Side-chain substitutions in a nanobody designed against a Ras-GEF domain

The target is the N-terminal Ras-GEF domain of Ras-GEF domain-containing family member 1A from Xenopus tropicalis: QDGSLVSGSLEVLIERLVPTLDYYPDKTYIFTFLLSARIFIHPYEILAKVGQMCIKQKQQLESGSEADKAKLKSFAAKIIQLLREWTETFPFDFQDERARKEMKEIAQRITQCDEENGTIKKSISQMTQNVL

The starting binder is a nanobody (VHH): QVQLQESGGGLVQAGGSLRLSCTTSGFTSSIKVLSWFRQAPGEEREFVGRISPAFGLTRYADSVKGRFTISRDNAKNTFYLQMNSLKTEDTAVYYCAALLYYSGEEYWGQGTQVTVSS

Predicted starting complex, target first:
């Protein structure tokens, strides 16, 4: 796709899907967007974009006055929660190996800042079980 | 009662433009995807394009990309197919079809004839 016209619109919609420190997407938005978007774009492509946005945000938190460890853990928990909800609601999106790979990559990269959070470990286990 | 009704078909010269309308009525739940298809005599039905009404996402067949545009009147139950730079191979009966979020049901219009003359 052309990155200047169509990507801008789609990127905004995906951005609304991605949590931040002060934001978590509404359940209705998650449901309706993901259910319809698969008709237009493969789930693995959405996950790849989500991953890019997550990593960019993580890097901003690490480099600024907001490099507080608690903020990084809170952000990571929200990202993992999004992935858990996605796998619970739409497990069929993860029949595609590429989507499973993208999900694992996001989870791995985001939890590098959380060495001993049991809640995140439980969420990752649940995500894995959801897609079995 | 759920209804889809196409209109705006007719005869047009090659290179010309035509706008089709798909009026929706009786829908009590959101349309997940509104699609346009076409079928020429003796041919299989061909995908033309589709739109996500809730999110504005669009996709077009390669044969019409850059020439056709799907849009919606936001306050109304009407979808449009704007067809520009028409070619004789665009001659077909054009159908709109709606796929619902909840039921997964698919509804089809009766079609409108588009004839492009050289």

Residues are numbered sequentially along each chain, not by an antibody scheme. Every statement about binding rests on a computed assessment of a predicted structure, and nothing is measured.

The site is mostly helical and hydrophobic. Target helices supply L10, L13, Y29, F31, T32, F33, L35, S36, A37, I39 and F40, and a loop adds L5. In the starting binder, K32 and V33 of CDR1 cover target L35, S36, I39 and F40. In CDR2, R50, S52 and L57 gather around target F40, while F55 lies against target L13, Y29, T32 and F33. Y101 of CDR3 meets target T32, L35 and S36. Each trial makes substitutions in the running best, which is initially this binder.

Trial 1. Y101→L and G104→P both alter CDR3. Y101 rests on target T32, L35 and S36, with hydrogen bonds to the T32 backbone and to S36, while G104 has no lasting contact. The pair is predicted to strengthen binding and is carried forward. L101 touches only target L35, P104 stays off the interface, and binder F55 gains target S36. The tyrosine's hydrogen bonds seem dispensable, and proline may stiffen the loop, but neither substitution can be credited alone.

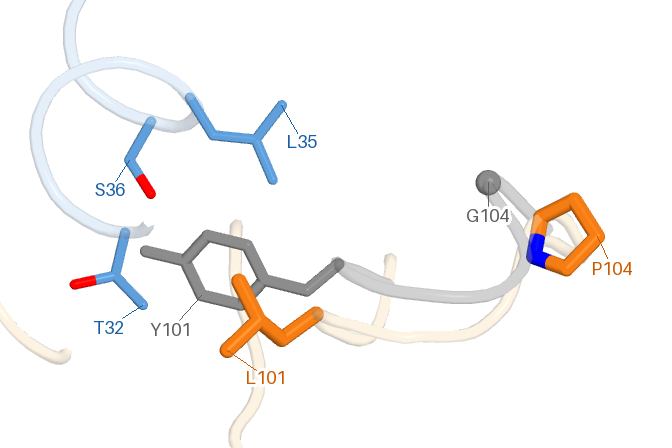
Y101→L and G104→P with target T32, L35 and S36, showing old side chains in gray, new ones in orange and target residues in blue. In every panel, a dashed line is a polar contact in that particular model; the text follows the consensus of the predictions, so the two can differ.

Trial 2. S52→A changes a residue lying against target F40, and L101→I changes one on target L35. Predicted affinity is about the same, so the running best stands. Both new side chains keep those partners, and binder G56 adds a backbone-to-backbone hydrogen bond with target V6. This suggests that position 52 can do without its hydroxyl.

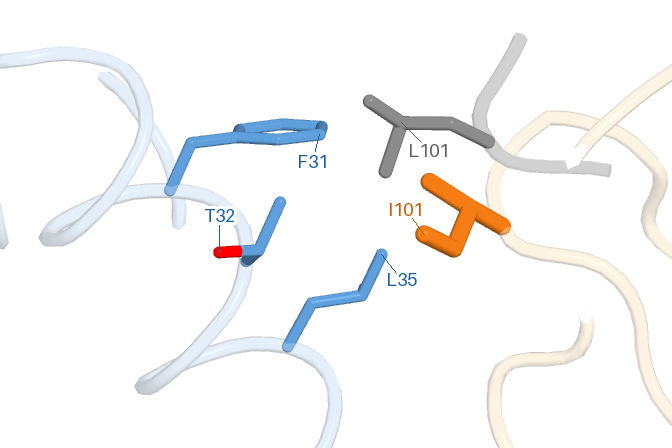
L101→I with target F31, T32 and L35.

Trial 3. K32→L and V33→I make CDR1 more hydrophobic where K32 touches target L35 and S36 and V33 touches target I39. The result is a predicted loss, and both are dropped. L32 keeps the lysine's partners and I33 adds target F40, but the binder shifts, separating its R50 from target I39 and its F55 from target S36. Binder R59 gains a hydrogen bond to the target I39 backbone, and target D2 forms a salt bridge with binder K65 while nearing the like charge of binder D62. The disturbed CDR2 packing may outweigh these additions.

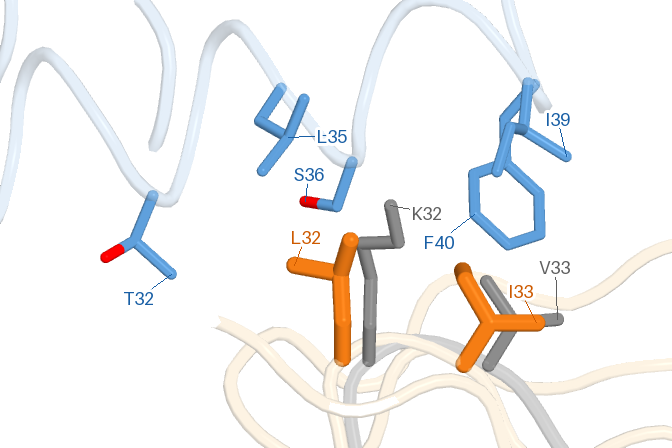
K32→L and V33→I with target T32, L35, S36, I39 and F40.

Trial 4. L57→Q and T58→S alter neighbours in CDR2. L57 sits against target L13, A37 and F40, whereas T58 only grazes target L5 and F40. Predicted affinity is far lower, and the pair is discarded. The binder can no longer be placed reliably, so its new contacts are unknown. A polar amide in a hydrophobic patch is a plausible cause, though the effect of T58→S is not separated out.

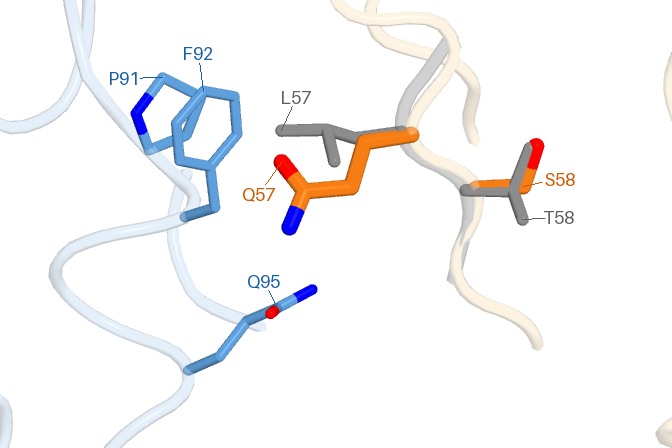
L57→Q and T58→S with target P91, F92 and Q95, the old binder overlaid on the new pose.

Trial 5. A54→L enlarges a CDR2 residue that has no consistent contact with the target. The predicted effect is positive, and L54 joins the running best. The leucine finds no steady partner either, so the contacts do not explain the gain.

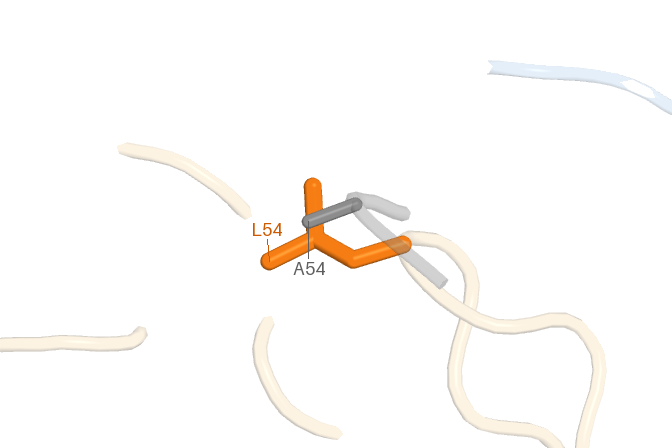
A54→L, with no target residue near enough to draw.

Trial 6. R59→K comes with L101→I. R59 in CDR2 brushes target I39 and F40, and L101 touches target L35. There is a slight predicted gain, and both substitutions are kept. The pose adjusts, with K59 settling on target F40 and I101 reaching target T32 as well as L35. Somewhat closer packing at these two spots may account for the difference.

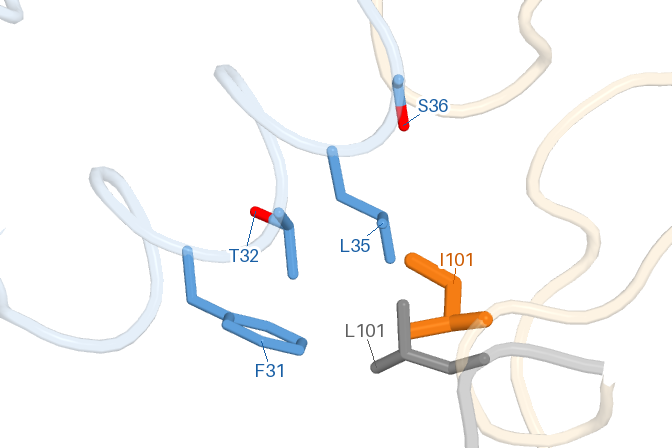
L101→I with target F31, T32, L35 and S36.

Trial 7. S52→W puts the largest side chain where a small one meets target F40. This is predicted to weaken binding greatly, so serine stays. No dependable pose emerges. The likely reason is that an indole cannot fit where binder R50 and L57 already crowd around target F40.

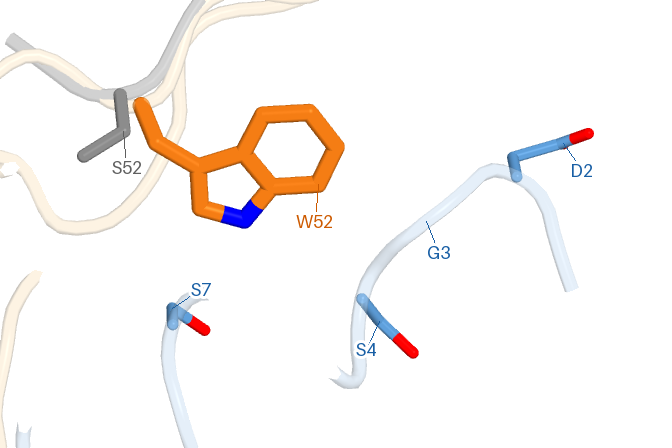
S52→W with target D2, G3, S4 and S7, the old binder overlaid on the new pose.

Trial 8. F55→I replaces the CDR2 ring that spans target L13, Y29, T32, F33 and S36. A large predicted loss follows, and F55 is retained. The variant's position on the target is uncertain. Isoleucine is hydrophobic too, so the reach and flat aromatic face of phenylalanine probably matter here.

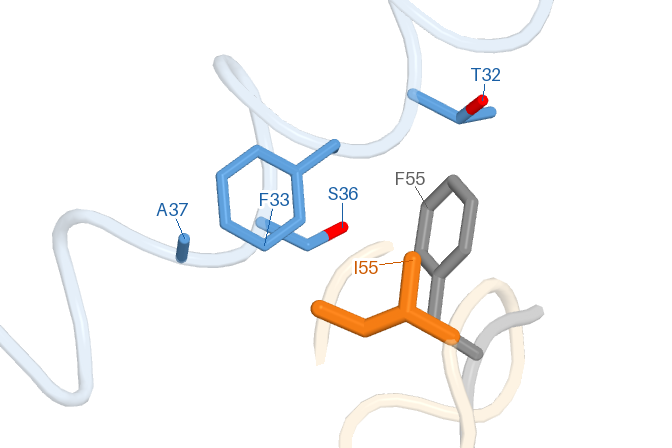
F55→I with target T32, F33, S36 and A37, the old binder overlaid on the new pose.

Trial 9. K32→V shortens a side chain lying along target L35, S36 and I39, and L54→D puts a charge on a residue that just skims target T32. The predicted effect is strongly negative, and neither is kept. In a shifted pose, V32 hardly reaches target S36 and I39, and D54 has no stable partner. Binder R50, K59 and Y102 lose target I39, F40 and F31 respectively, despite gains elsewhere that include a salt bridge from binder K65 to target D2. Valine may be too short, or aspartate may be unwelcome beside a nonpolar surface.

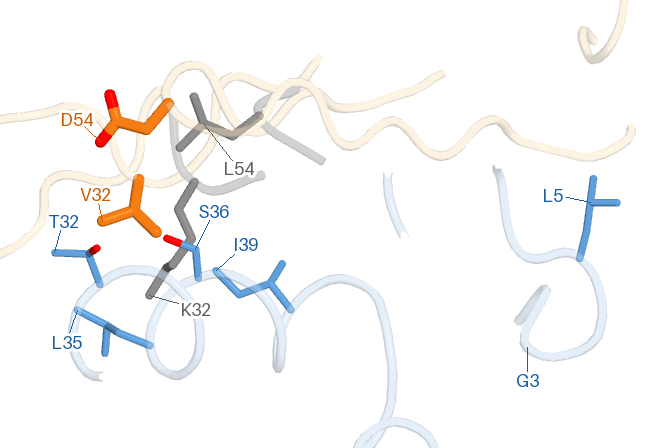
K32→V and L54→D with target G3, L5, T32, L35, S36 and I39.

Trial 10. I101→L restores leucine where isoleucine touches target T32 and L35. Predicted binding is essentially unchanged, and I101 remains. L101 contacts only target L35, but the binder moves so that its V33 meets target F40 and its K59 forms a salt bridge with target D2. The two isomers appear nearly interchangeable.

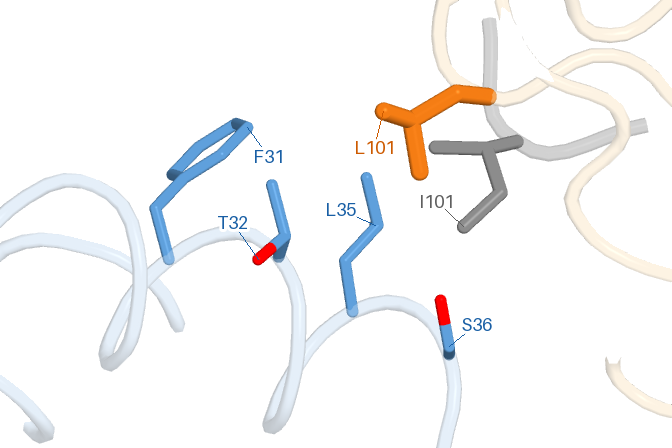
I101→L with target F31, T32, L35 and S36.

Trial 11. R50→F and L57→Y bring aromatic rings into CDR2. R50 lies on target I39 and F40, and L57 on target L10, L13 and F40. Together they are predicted to weaken binding severely and are set aside. The modelled complex is too uncertain to give contacts. The rings may overcrowd target F40, although either substitution could be responsible.

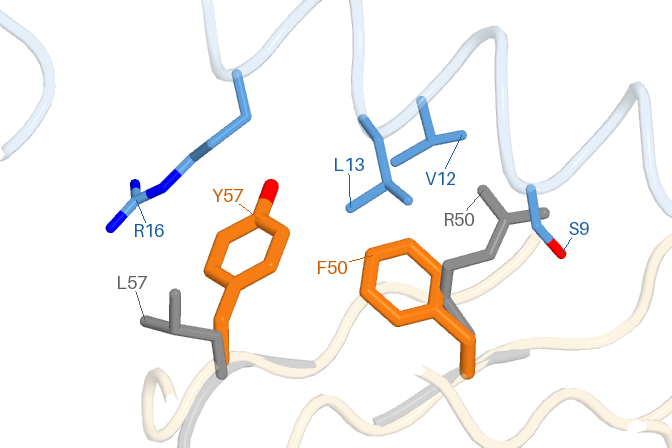
R50→F and L57→Y with target S9, V12, L13 and R16, the old binder overlaid on the new pose.

Trial 12. S52→I exchanges the serine against target F40 for a branched hydrophobic residue. Predicted affinity is much lower, and the running best is unchanged. The binder finds no convincing placement. Since alanine is tolerated here and tryptophan is not, the constraint looks like one of size.

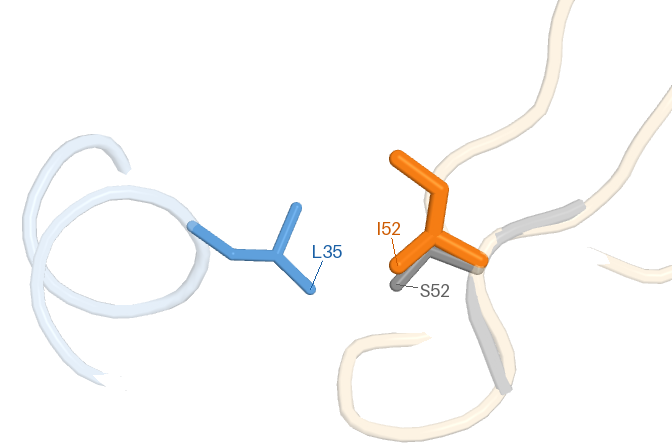
S52→I with target L35, the old binder overlaid on the new pose.

Trial 13. V33→M lengthens the residue on target I39, while L54→V trims one in marginal contact with target T32. The predicted loss is large, and both are dropped. There is no trustworthy pose to inspect. Methionine may be too long for the space beside target I39, or valine may undo the benefit of L54, and the trial cannot distinguish these.

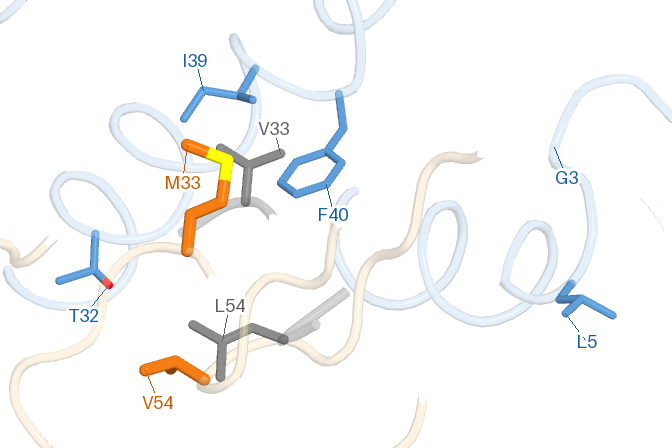
V33→M and L54→V with target G3, L5, T32, I39 and F40.

Trial 14. K59→R returns arginine to a position that touches target F40. The predicted effect is neutral, so K59 stays. R59 also lies on target F40. Binder V33 gains that residue too, and binder I51 and R72 reach target L5, while binder L57 loses target L10. Either long, basic side chain seems to serve, and neither half of trial 6 shows a clear effect when reversed alone.

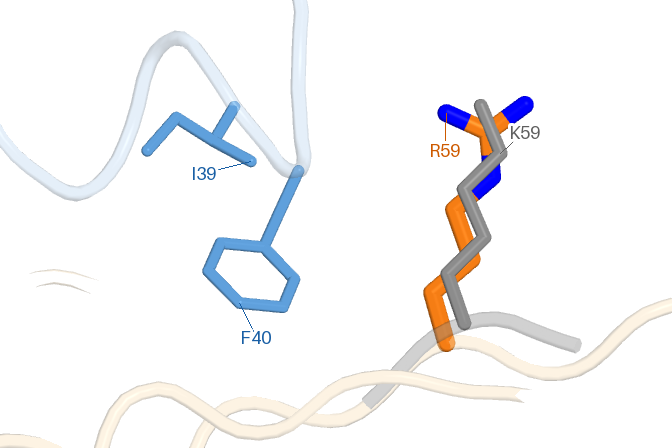
K59→R with target I39 and F40.

Trial 15. S30→W adds a large ring at a CDR1 position with no regular target contact. It is predicted to weaken binding and is not adopted. W30 reaches target T28 and T32, but the binder moves, and its L57 trades target L10 and L13 for L5. Binder T58 gains a hydrogen bond to the target S4 backbone, and binder K59 meets target D2. Contacts at the rim apparently do not repay the loss of central hydrophobic packing.

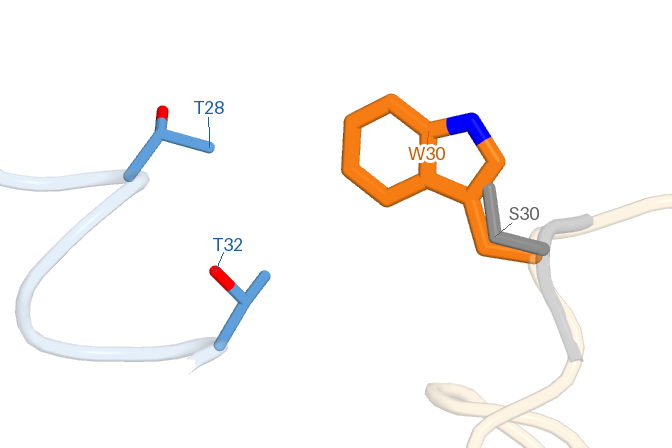
S30→W with target T28 and T32, the old binder overlaid on the new pose.

Trial 16. S30→A is paired with K32→T. S30 lacks a steady partner, whereas K32 runs along target L35, S36 and I39. Predicted affinity is lower, and the pair is left behind. T32 keeps target L35 and S36 but misses I39. As the pose shifts, binder L57 exchanges target L10 for L5, and binder V33 and K59 pick up target F40 and D2 respectively. Lysine's long chain may help seat the binder, though its role is not isolated.

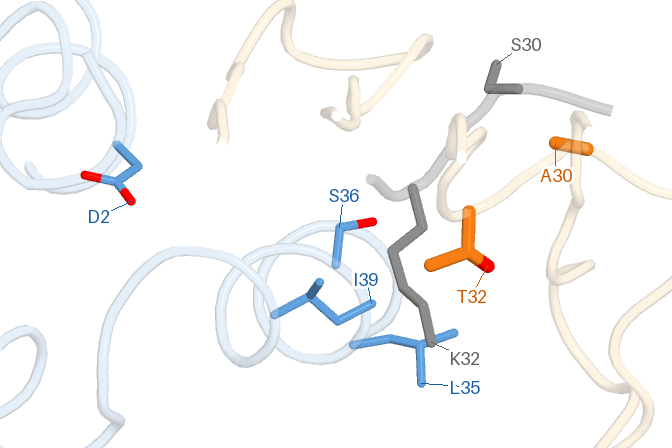
S30→A and K32→T with target D2, L35, S36 and I39.

Trial 17. L57→F enlarges the residue that meets target L10, L13 and F40. The outcome is a large predicted loss, so leucine is retained. F57 keeps those partners and adds target F33 and A37, and binder L54 reaches target L5. However, the binder shifts, pulling its K32 off target L35 and S36 and its V33 off target I39. The ring seems to gain local packing by levering CDR1 away.

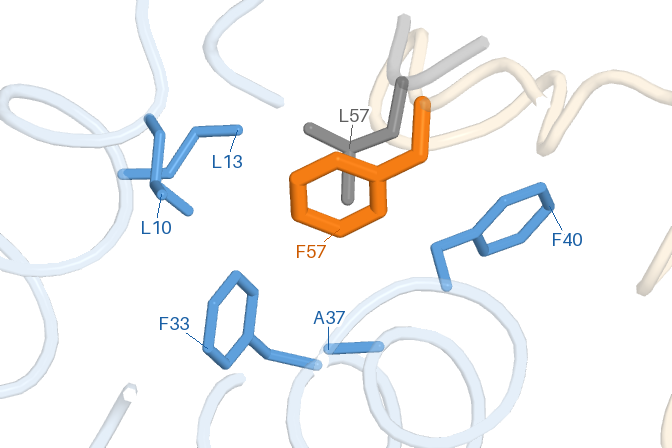
L57→F with target L10, L13, F33, A37 and F40.

The best design overall is the one from trial 6: QVQLQESGGGLVQAGGSLRLSCTTSGFTSSIKVLSWFRQAPGEEREFVGRISPLFGLTKYADSVKGRFTISRDNAKNTFYLQMNSLKTEDTAVYYCAALLIYSPEEYWGQGTQVTVSS

It differs from the start by A54→L, R59→K, Y101→I and G104→P. Its predicted affinity is far higher than that of the starting binder, and confidence in the modelled interface is moderate.

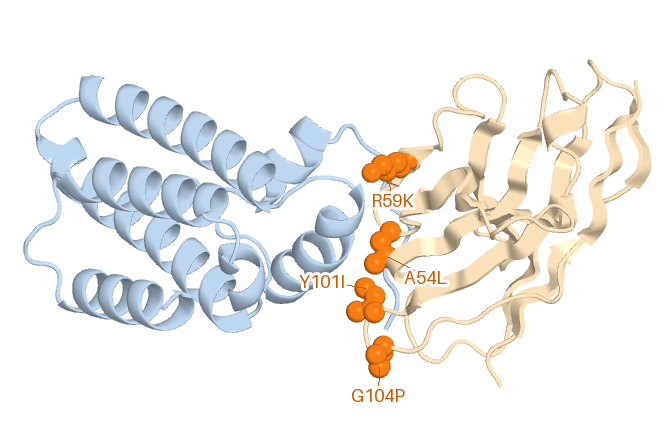
The final complex, with the target in pale blue, the binder in pale orange and side chains that differ from the start as orange spheres.

Against this target, the predictions favor a closely fitted CDR2. That means phenylalanine at binder position 55 against target L13, Y29 and F33, leucine at 57 against target L10, L13 and F40, and a small serine or alanine at 52 beside target F40. Around this core they favor keeping binder K32, V33 and R50 along the target stretch from L35 to F40, although each of these is changed only in a pair. Lysine or arginine suits binder position 59, and leucine or isoleucine suits 101 on target L35, next to binder Y102 on target F31. Binder L54 is favored for reasons the contacts leave open, and P104 belongs to a favorable pair.

The predictions argue against bulk at binder position 52, isoleucine in place of the ring at 55, and aromatic or probably polar residues at 57. They also disfavor extra contacts that come at the price of moving CDR1 or CDR2 off the hydrophobic face of the target's helices.